Side-chain replacements in a nanobody against a Pcc1-like KEOPS subunit

The starting design is a nanobody modelled against the Pcc1-like subunit of the KEOPS complex from Halobacteriales. Every structure and every effect on binding described here is a computer prediction, and none has been measured.

Target sequence: MSPDGHGDADADAGVAAPADRFPHETVLDLSCDDPEAAALVATSLRQDVSRIDGGRSTAAVAREGTTVQVTIRAADLTALRAGLNTWTSLVDVADRTRRAALD

Starting nanobody: QVQLVESGGGLVQAGGSLRLSCAASGFTSSINAMGWYRQAPGKEREFVAAIIWSSNIKYYADSVKGRFTISRDNAKNTVYLQMNSLKPEDTAVYYCAVKLSGVNFFSDDADYWGQGTQVTVSS

Computed backbone of the complex, before any changes:
């Protein structure tokens, strides 16, 4: 962060709501067989959130019962499409890896 | 001959529910994903919901999250869109679409499209 440039980094740029910065959203849902399976998948995906630089997009992982949700928000449609491709692949891998471990 | 046949559209009061169906037939290749779009008069067609066949991952546009649920028939190439808590802004022609490869419905490259079914939500 530059210590100067205060007026140019004014309230309009610095106080914009997250939805104004990332107006594009999609939610991925994975239905698992049981809550333990969903918890394992969600845990794996949360580690991916910490590793993935979301400069043009963000992702959040939630679980309710047997359902895992990944909410992708993005600055533009290109970033949303890229995020969708990335996160559908990550969800698929996490779910397949969990299932293979139980065989 | 490939066909996508949508059904289940109609007129419903706000707060009501409808269930759309899309039956896919005549495909010689495996379907990779199916989904729904909608187009209101004077607006661009927008993505609504999709389901990825092999992984059972489903995803939704923000505007329908929590109100619409996509599902599939295990024995058929048929998808459903359960639409609950309908609002006048959900009024549109709803289109079924199929992808034979890829999973991203935000792209405009679906391989097959249905003719559409009208959903009208009155206030």
């Amino acid at each position: 962060m530059s210590p100067d440039g205060h007026g140019d980094a004014d309230a309009d740029a610095g106080v914009a709501a997250p939805a104004d910065r990332f107006p594009h959203e999609t939610v991925l849902d994975l239905s698992c067989d049981d809550p333990e399976a969903a918890a394992l998948v969600a845990t794996s995906l949360r580690q991916d959130v910490s590793r993935i630089d979301g400069g043009r997009s963000t992702a959040a992982v939630a679980r309710e019962g047997t359902t895992v949700q990944v909410t992708i928000r993005a600055a533009d449609l290109t970033a949303l499409r890229a995020g969708l491709n990335t996160w559908t692949s990550l969800v698929d891998v996490a779910d397949r890896t969990r299932r293979a471990a139980l065989d | 001959q490939v066909q996508l046949v949508e059904s289940g559209g109609g007129l419903v009061q706000a707060g009501g529910s409808l269930r759309l169906s899309c039956a896919a037939s005549g495909f010689t290749s495996s379907i990779n994903a199916m989904g729904w779009y909608r187009q209101a008069p004077g607006k661009e067609r927008e993505f609504v919901a999709a389901i990825i066949w092999s992984s059972n991952i489903k995803y939704y546009a923000d505007s329908v999250k929590g109100r619409f649920t996509i599902s599939r028939d295990n024995a058929k190439n048929t998808v459903y869109l359960q639409m609950n808590s309908l609002k006048p802004e959900d009024t549109a022609v709803y289109y079924c679409a199929v992808k034979l490869s890829g999973v991203n419905f935000f792209s405009d490259d679906a391989d097959y499209w249905g003719q559409g079914t009208q959903v009208t939500v009155s206030s």

Residues are numbered sequentially along each chain, without an antibody numbering scheme. The binder covers a patch made of strand (target residues 25 to 30) and helix (target residues 77 to 95). From CDR2, binder I52, S55 and I57 share a helical stretch containing target T88, V91 and D92. Binder Y59 bridges target L28 and L84, while binder K58 makes a backbone hydrogen bond with target D29. From CDR3, binder N104 hydrogen-bonds to target N85 and the backbone of target R81, and binder F106 rests against target T26, L80, R81 and L84.

Each variant is built from, and compared with, the working design, meaning the best one so far. All replacements are in the binder.

Variant 1. True or false: N to H at position 56 with V to P at position 103 changes predicted binding very little.

Result: False; predicted binding deteriorates sharply. Binder H56 only grazes target D29, as asparagine did, and binder P103 stays in light contact with the target helix. Binder F106 loses target T26. Proline restricts the backbone and may distort CDR3, but the two replacements cannot be judged separately.

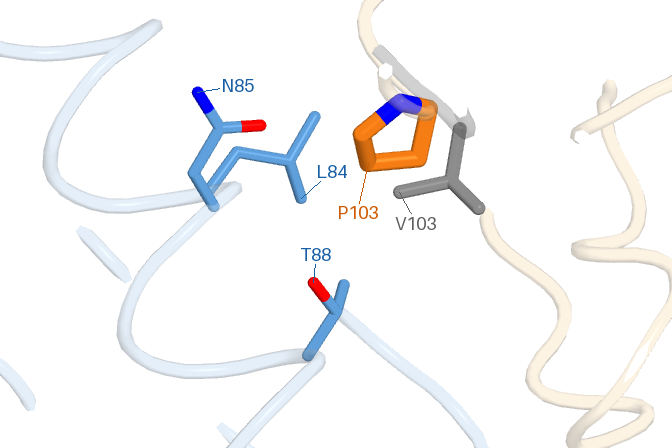
V to P at binder position 103 near target L84, N85 and T88, with the old side chain gray, the new one orange and target residues blue. Only one of the repeated predictions is pictured each time, with dashes for its possible hydrogen bonds; only those that persist from model to model count as bonds in the text.

Variant 2. Is Y to V at position 59 harmful or helpful?

Result: Harmful, according to the prediction. Valine still reaches target L28 and L84, but binder N104 loses its contact with L84 and its hydrogen bond to the backbone of target R81. New contacts from binder V103 and F105 do not compensate. The larger tyrosine probably fills the space between strand and helix better.

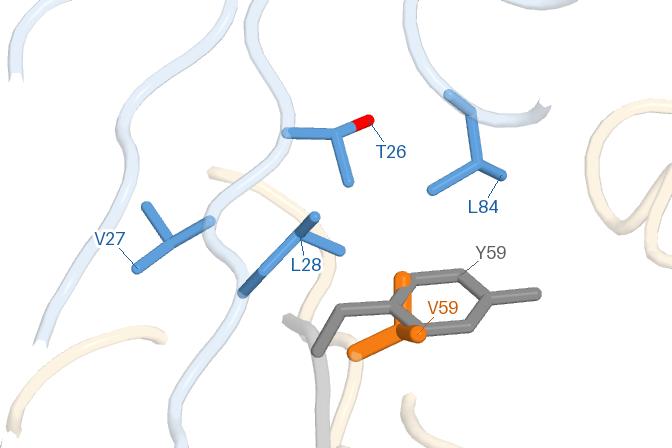
Y to V at binder position 59, with target T26, V27, L28 and L84.

Variant 3. Does F to L at position 106 confer improved recognition of the target?

Result: Yes, predicted recognition improves, and this becomes the working design. Leucine keeps the contacts with target L80, R81 and L84 and gives up target T26. A smaller, more flexible hydrophobic group may settle against the helix more easily than a ring, although the contacts alone do not explain the gain.

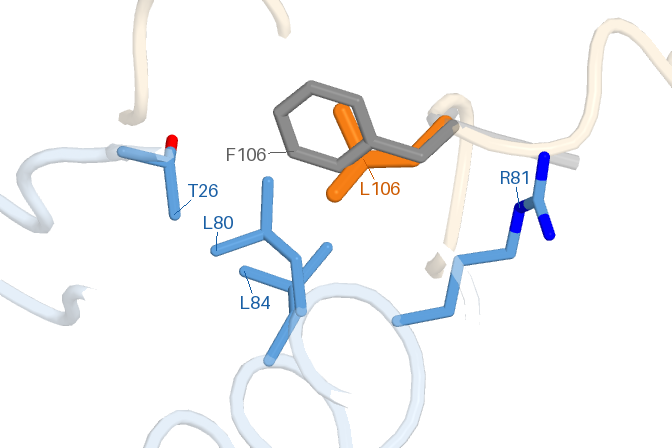
F to L at binder position 106, with target T26, L80, R81 and L84.

Variant 4. After replacing F with Y at position 105, does binding go down?

Result: Yes, predicted binding goes down a long way. Phenylalanine has no steady target contact here, and tyrosine merely brushes target L84. Next door, binder N104 loses L84 and its hydrogen bond with target N85. The added hydroxyl may unsettle the loop, so even an apparently idle position can matter.

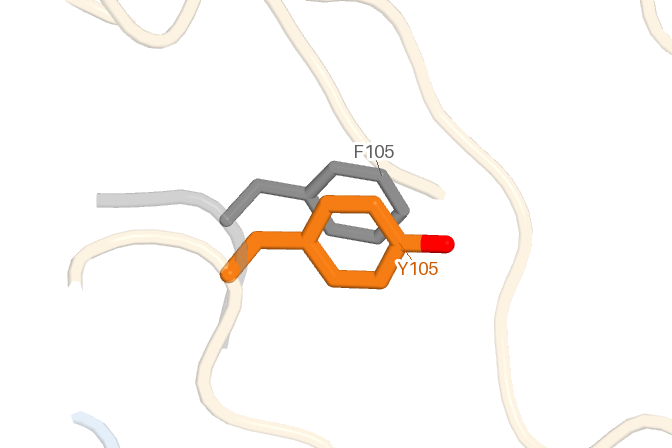
F to Y at binder position 105, with no target residue near enough to be drawn.

Variant 5. Is the variant with N to H at position 56 and N to Q at position 104 worse at binding than the working design?

Result: Yes, it is predicted to be much worse. Binder Q104 lies against target R81, L84 and N85 but makes neither of asparagine's hydrogen bonds, perhaps because the longer chain misplaces the amide. Binder H56 skims target D29, L30 and S31. Since histidine also appears in variant 1, it may share the blame.

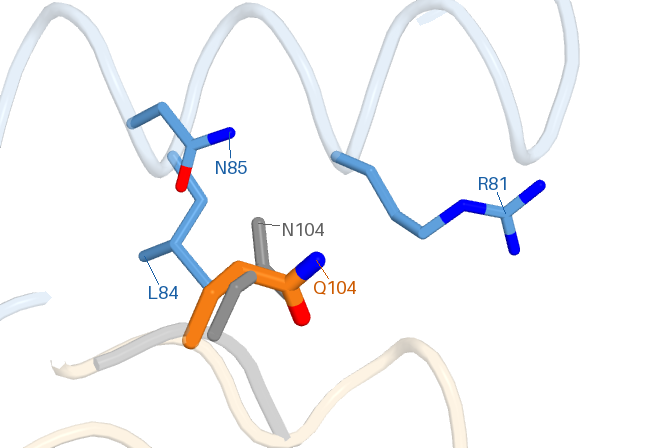
N to Q at binder position 104, with target R81, L84 and N85.

Variant 6. True or false: L to E at position 106 changes predicted binding very little.

Result: False; predicted binding deteriorates greatly. Glutamate leaves target L80, R81 and L84 and only grazes target E25 and T26, while binder N104 loses both hydrogen bonds. No salt bridge forms with R81. A charged group probably suits this largely hydrophobic spot poorly.

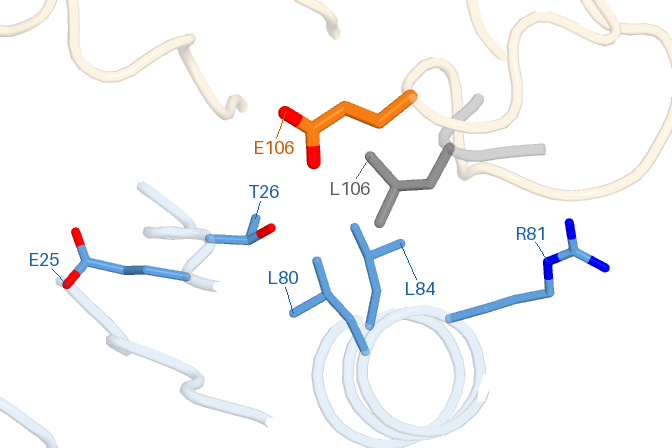
L to E at binder position 106, with target E25, T26, L80, R81 and L84.

Variant 7. Is I to L at position 57, together with V to G at position 103, harmful or helpful?

Result: Very harmful in the prediction, which no longer places the binder reliably. In the working design, binder I57 rests on target V91 and D92, and binder V103 lightly meets target T88. Both replacements remove branching next to the backbone, which may loosen the loops, but neither is tested alone.

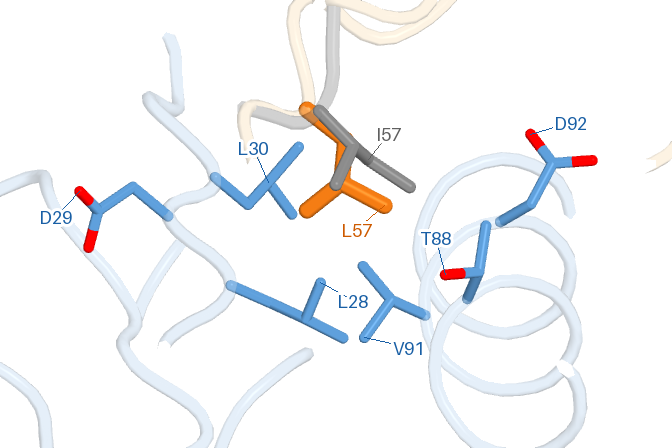
I to L at binder position 57, with target residues including L28, V91 and D92.

Variant 8. Does N to D at position 56, with S to N at position 107, confer improved recognition?

Result: Yes, predicted recognition improves, and both replacements join the working design. Binder N107 sits against target R81, which serine only brushed, and binder I57 gains target L28. Binder D56 stays at the edge, lightly meeting target D29, L30 and S31. The longer side chain at 107 offers a plausible explanation, though either replacement could be responsible.

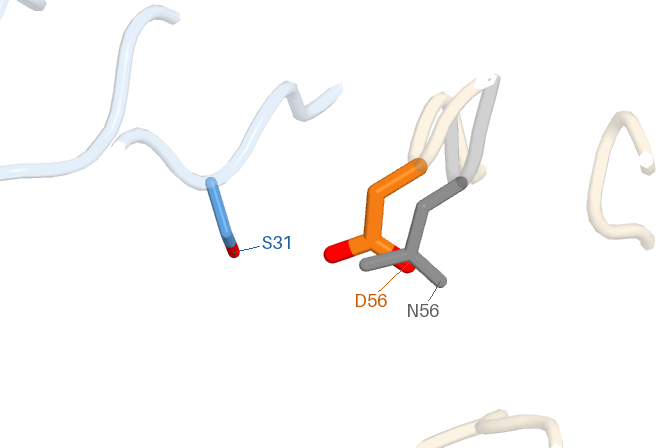
N to D at binder position 56, beside target S31.

Variant 9. Does binding go down after W to T at position 53, D to N at position 56, K to R at position 99 and F to L at position 105?

Result: Yes, predicted binding goes down. Binder positions 53 and 105 lack steady target contacts before and after, and position 56 now brushes only target D29. Binder R99 brings a positive charge close to target R81. Binder Y60 gains backbone hydrogen bonds with the strand, but binder K65 loses a salt bridge to target E25 and binder V103 loses target T88. No single cause stands out.

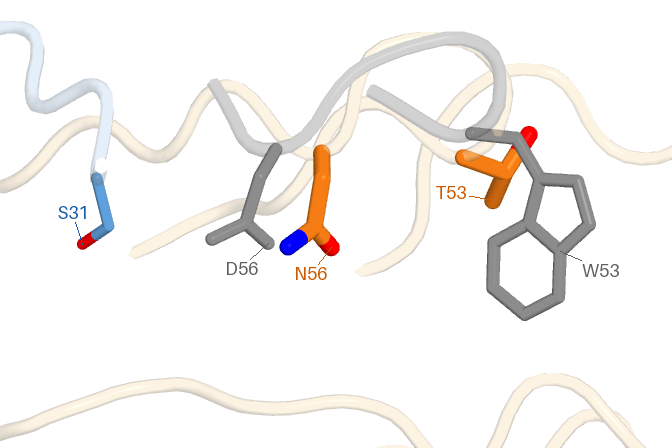
D to N at binder position 56 and W to T at position 53, with target S31.

Variant 10. Is the variant with W to T at position 53, I to V at position 57, K to R at position 99 and N to L at position 104 worse at binding than the working design?

Result: No, it is predicted to be better, and all four replacements are carried forward. Binder V57 keeps target L28 and V91 and trades target D92 for L30, an entirely hydrophobic set of neighbours that suits valine. Binder S54 now hydrogen-bonds to D92. Binder T53 has no steady contact, and binder R99 again approaches target R81.

Binder L104 gives up asparagine's hydrogen bonds and has no steady contact either, while binder V103 gains target R81 and L84. CDR3 appears to have rearranged, with binder F105 now against the helix and binder L106 retaining only R81. The replacements at 53 and 99 also occur in variant 9, so they do not guarantee a gain, and credit belongs to the combination.

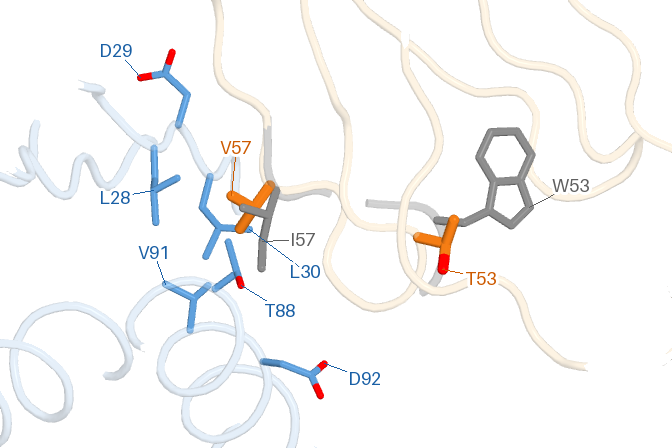
I to V at binder position 57 and W to T at position 53, with target residues including L28, L30, V91 and D92.

Variant 11. True or false: I to T at position 52, S to K at position 55, V to A at position 103 and L to V at position 106 together change predicted binding very little.

Result: False; predicted binding deteriorates sharply. Binder T52 keeps target T88. Binder K55 gains a salt bridge with target D95 but also nears the target's own R99, a like charge. Binder A103 keeps only target L84 and a backbone hydrogen bond to target N85, and binder V106 loses target R81. The lost packing may outweigh the new polar bonds.

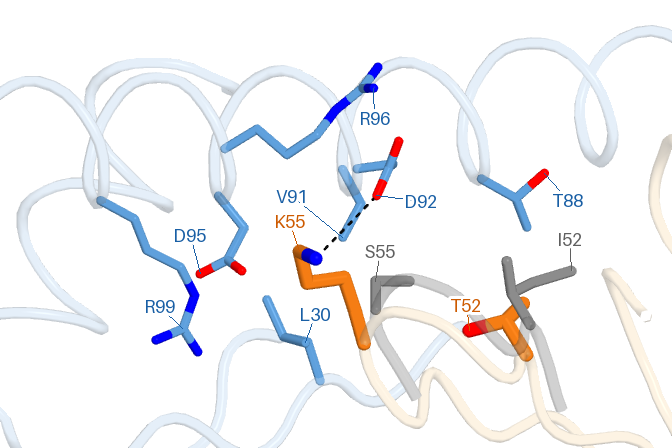
S to K at binder position 55 and I to T at position 52, with target residues including T88, D95 and R99.

Variant 12. Is the combination of S to N at position 54, Y to S at position 59, F to W at position 105 and D to H at position 109 harmful or helpful?

Result: Strongly harmful, by prediction, with no dependable bound structure. Four interactions are at stake: binder S54's hydrogen bond to target D92, binder Y59's bridge from strand to helix, binder F105's seat among target L77, L80, R81 and L84, and binder D109's salt bridge with R81. Their separate costs are unknown.

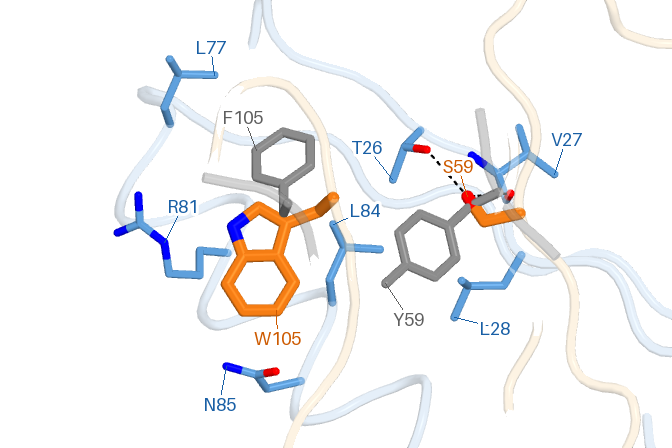
F to W at binder position 105 and Y to S at position 59, with target residues including L28, L77, R81 and L84.

Variant 13. Does Y to L at position 59, with L to Y at position 106, confer improved recognition?

Result: No, predicted recognition worsens considerably. Binder L59 keeps target L28 and L84 but falls short of target T26. Binder Y106 meets target L77 instead of R81, and binder V103 loses target R81 and N85. This fits the earlier preferences for tyrosine at 59 and leucine at 106, without showing which matters more.

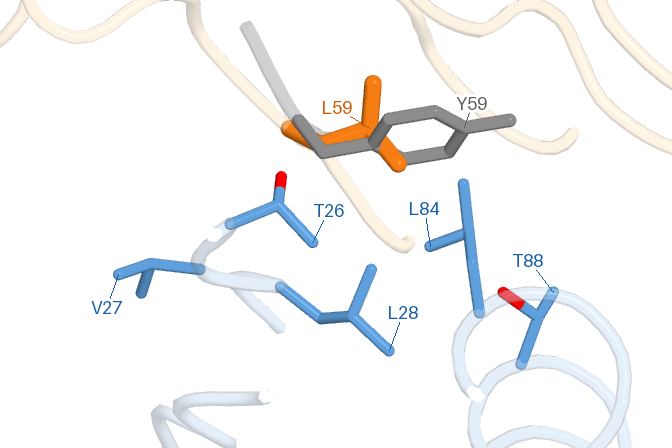
Y to L at binder position 59, with target residues including T26, L28 and L84.

Variant 14. After replacing L with T at position 106, does binding go down?

Result: Yes, predicted binding falls steeply, and the binder's placement becomes uncertain. Leucine's only steady partner is target R81, yet this replacement alone is enough. Threonine is shorter and more polar, so it may fail to cover the hydrocarbon part of the arginine or to support the loop.

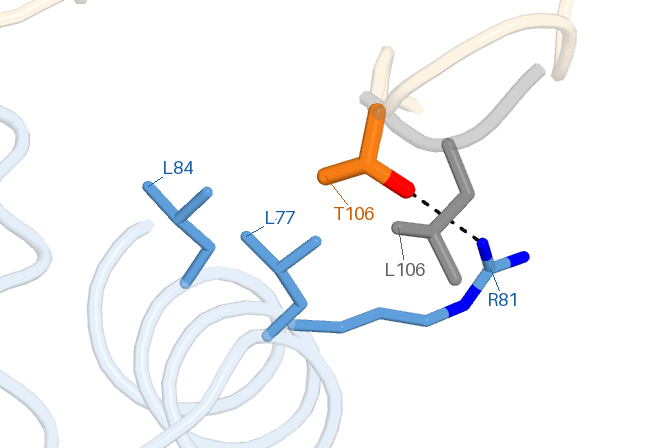
L to T at binder position 106, with target L77, R81 and L84.

Variant 15. Is the variant with R to Y at position 99 worse at binding than the working design?

Result: Yes, far worse in the prediction, which settles on no trustworthy arrangement. Binder R99 sits near the like-charged target R81, so removing its charge might seem useful. The contacts do not explain the loss; a long, flexible basic side chain may help organize CDR3.

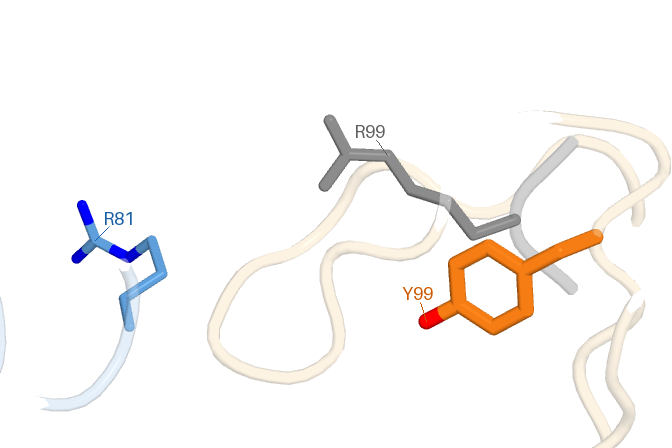
R to Y at binder position 99, beside target R81.

Variant 16. True or false: V to I at position 57, G to S at position 102, V to G at position 103 and D to E at position 109 together change predicted binding very little.

Result: False; predicted binding deteriorates greatly, and the complex cannot be modelled with confidence. Isoleucine is tolerated at 57 in earlier designs, and glutamate keeps the charge facing target R81. Serine stiffens position 102, beside target N85. Glycine at 103 removes a side chain contacting target R81, L84, N85 and T88, making it a reasonable but unproven suspect.

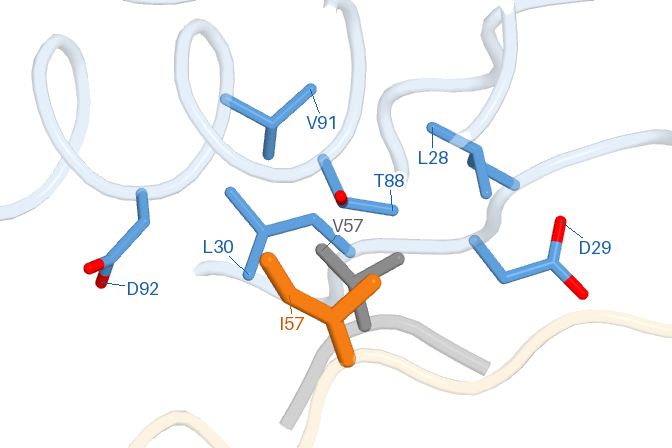
V to I at binder position 57, with target residues including L28, L30 and V91.

Variant 17. Is the combination of S to G at position 54, S to F at position 55, V to M at position 57 and G to P at position 102 harmful or helpful?

Result: Very harmful, as computed, leaving the binding position unresolved. Glycine at 54 removes the hydroxyl available to target D92. Phenylalanine and methionine add bulk around target L30 and V91, and proline constrains CDR3. Any of these could contribute.

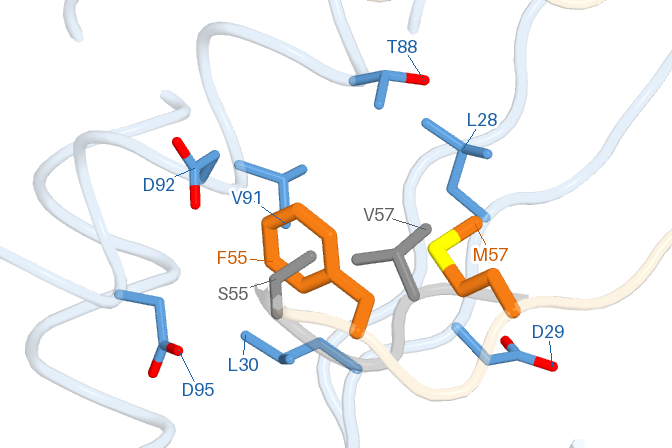
V to M at binder position 57 and S to F at position 55, with target residues including L30, V91, D92 and D95.

Variant 18. Does K to W at position 58, with V to F at position 103, confer improved recognition?

Result: No, predicted recognition is much worse, and no convincing complex emerges. Binder K58 bonds to target D29 through its backbone, which tryptophan could in principle also do. Phenylalanine may be too large for valine's place against the helix, but its effect is not isolated.

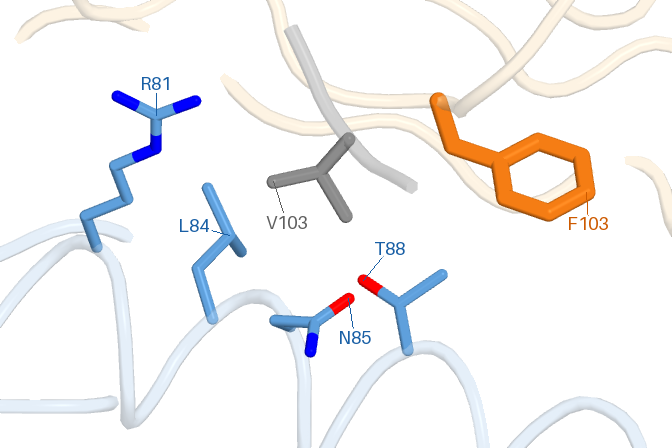
V to F at binder position 103, with target R81, L84, N85 and T88.

Variant 19. After replacing F with I at position 105, does binding go down?

Result: No, predicted binding stays about level, and the working design keeps phenylalanine. Isoleucine holds target R81 and L84 but loses target L77 and L80, and binder V103 loses R81. Binder L106 picks up L77, which may compensate.

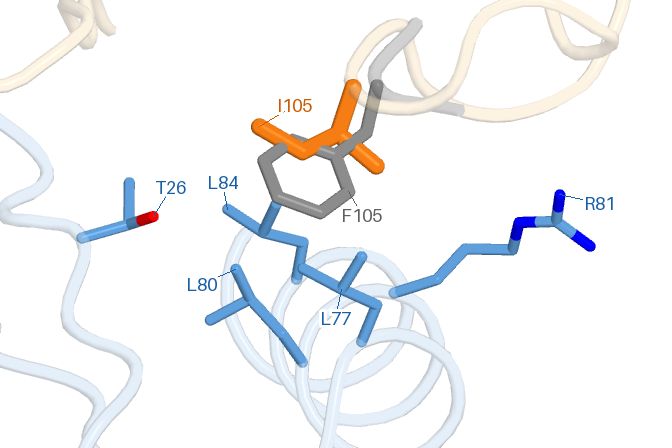
F to I at binder position 105, with target T26, L77, L80, R81 and L84.

The best design overall is variant 10, with a confidently modelled interface and far better predicted binding than the start. It carries T53, D56, V57, R99, L104, L106 and N107, accumulated through variants 3, 8 and 10.

Final nanobody: QVQLVESGGGLVQAGGSLRLSCAASGFTSSINAMGWYRQAPGKEREFVAAIITSSDVKYYADSVKGRFTISRDNAKNTVYLQMNSLKPEDTAVYYCAVRLSGVLFLNDDADYWGQGTQVTVSS

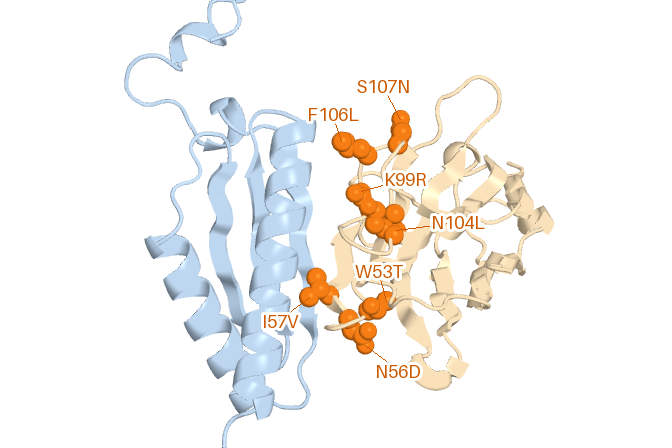
The whole final complex, with the target pale blue, the binder pale orange and side chains that differ from the start as orange spheres.

For this target, the predictions favor hydrophobic side chains of well-matched size across strand and helix. In CDR2, that means binder I52 on target T88, a compact V57 among target L28, L30 and V91, and a large Y59 spanning target T26, L28 and L84. In CDR3, it means valine at 103 against the helix, phenylalanine or isoleucine at 105, and leucine at 106 beside target R81. The favored polar links are binder S54 to target D92, the backbone of binder K58 to target D29, and binder D109 to target R81. The evidence for positions 52, 54, 57, 58, 103 and 109 rests on contacts and combined replacements.

Single replacements argue against valine at binder position 59, glutamate or threonine at 106, tyrosine at 99 and, in the earlier loop arrangement, tyrosine at 105. Histidine at 56 and departures from valine at 103 also accompany large predicted losses, though always alongside other changes.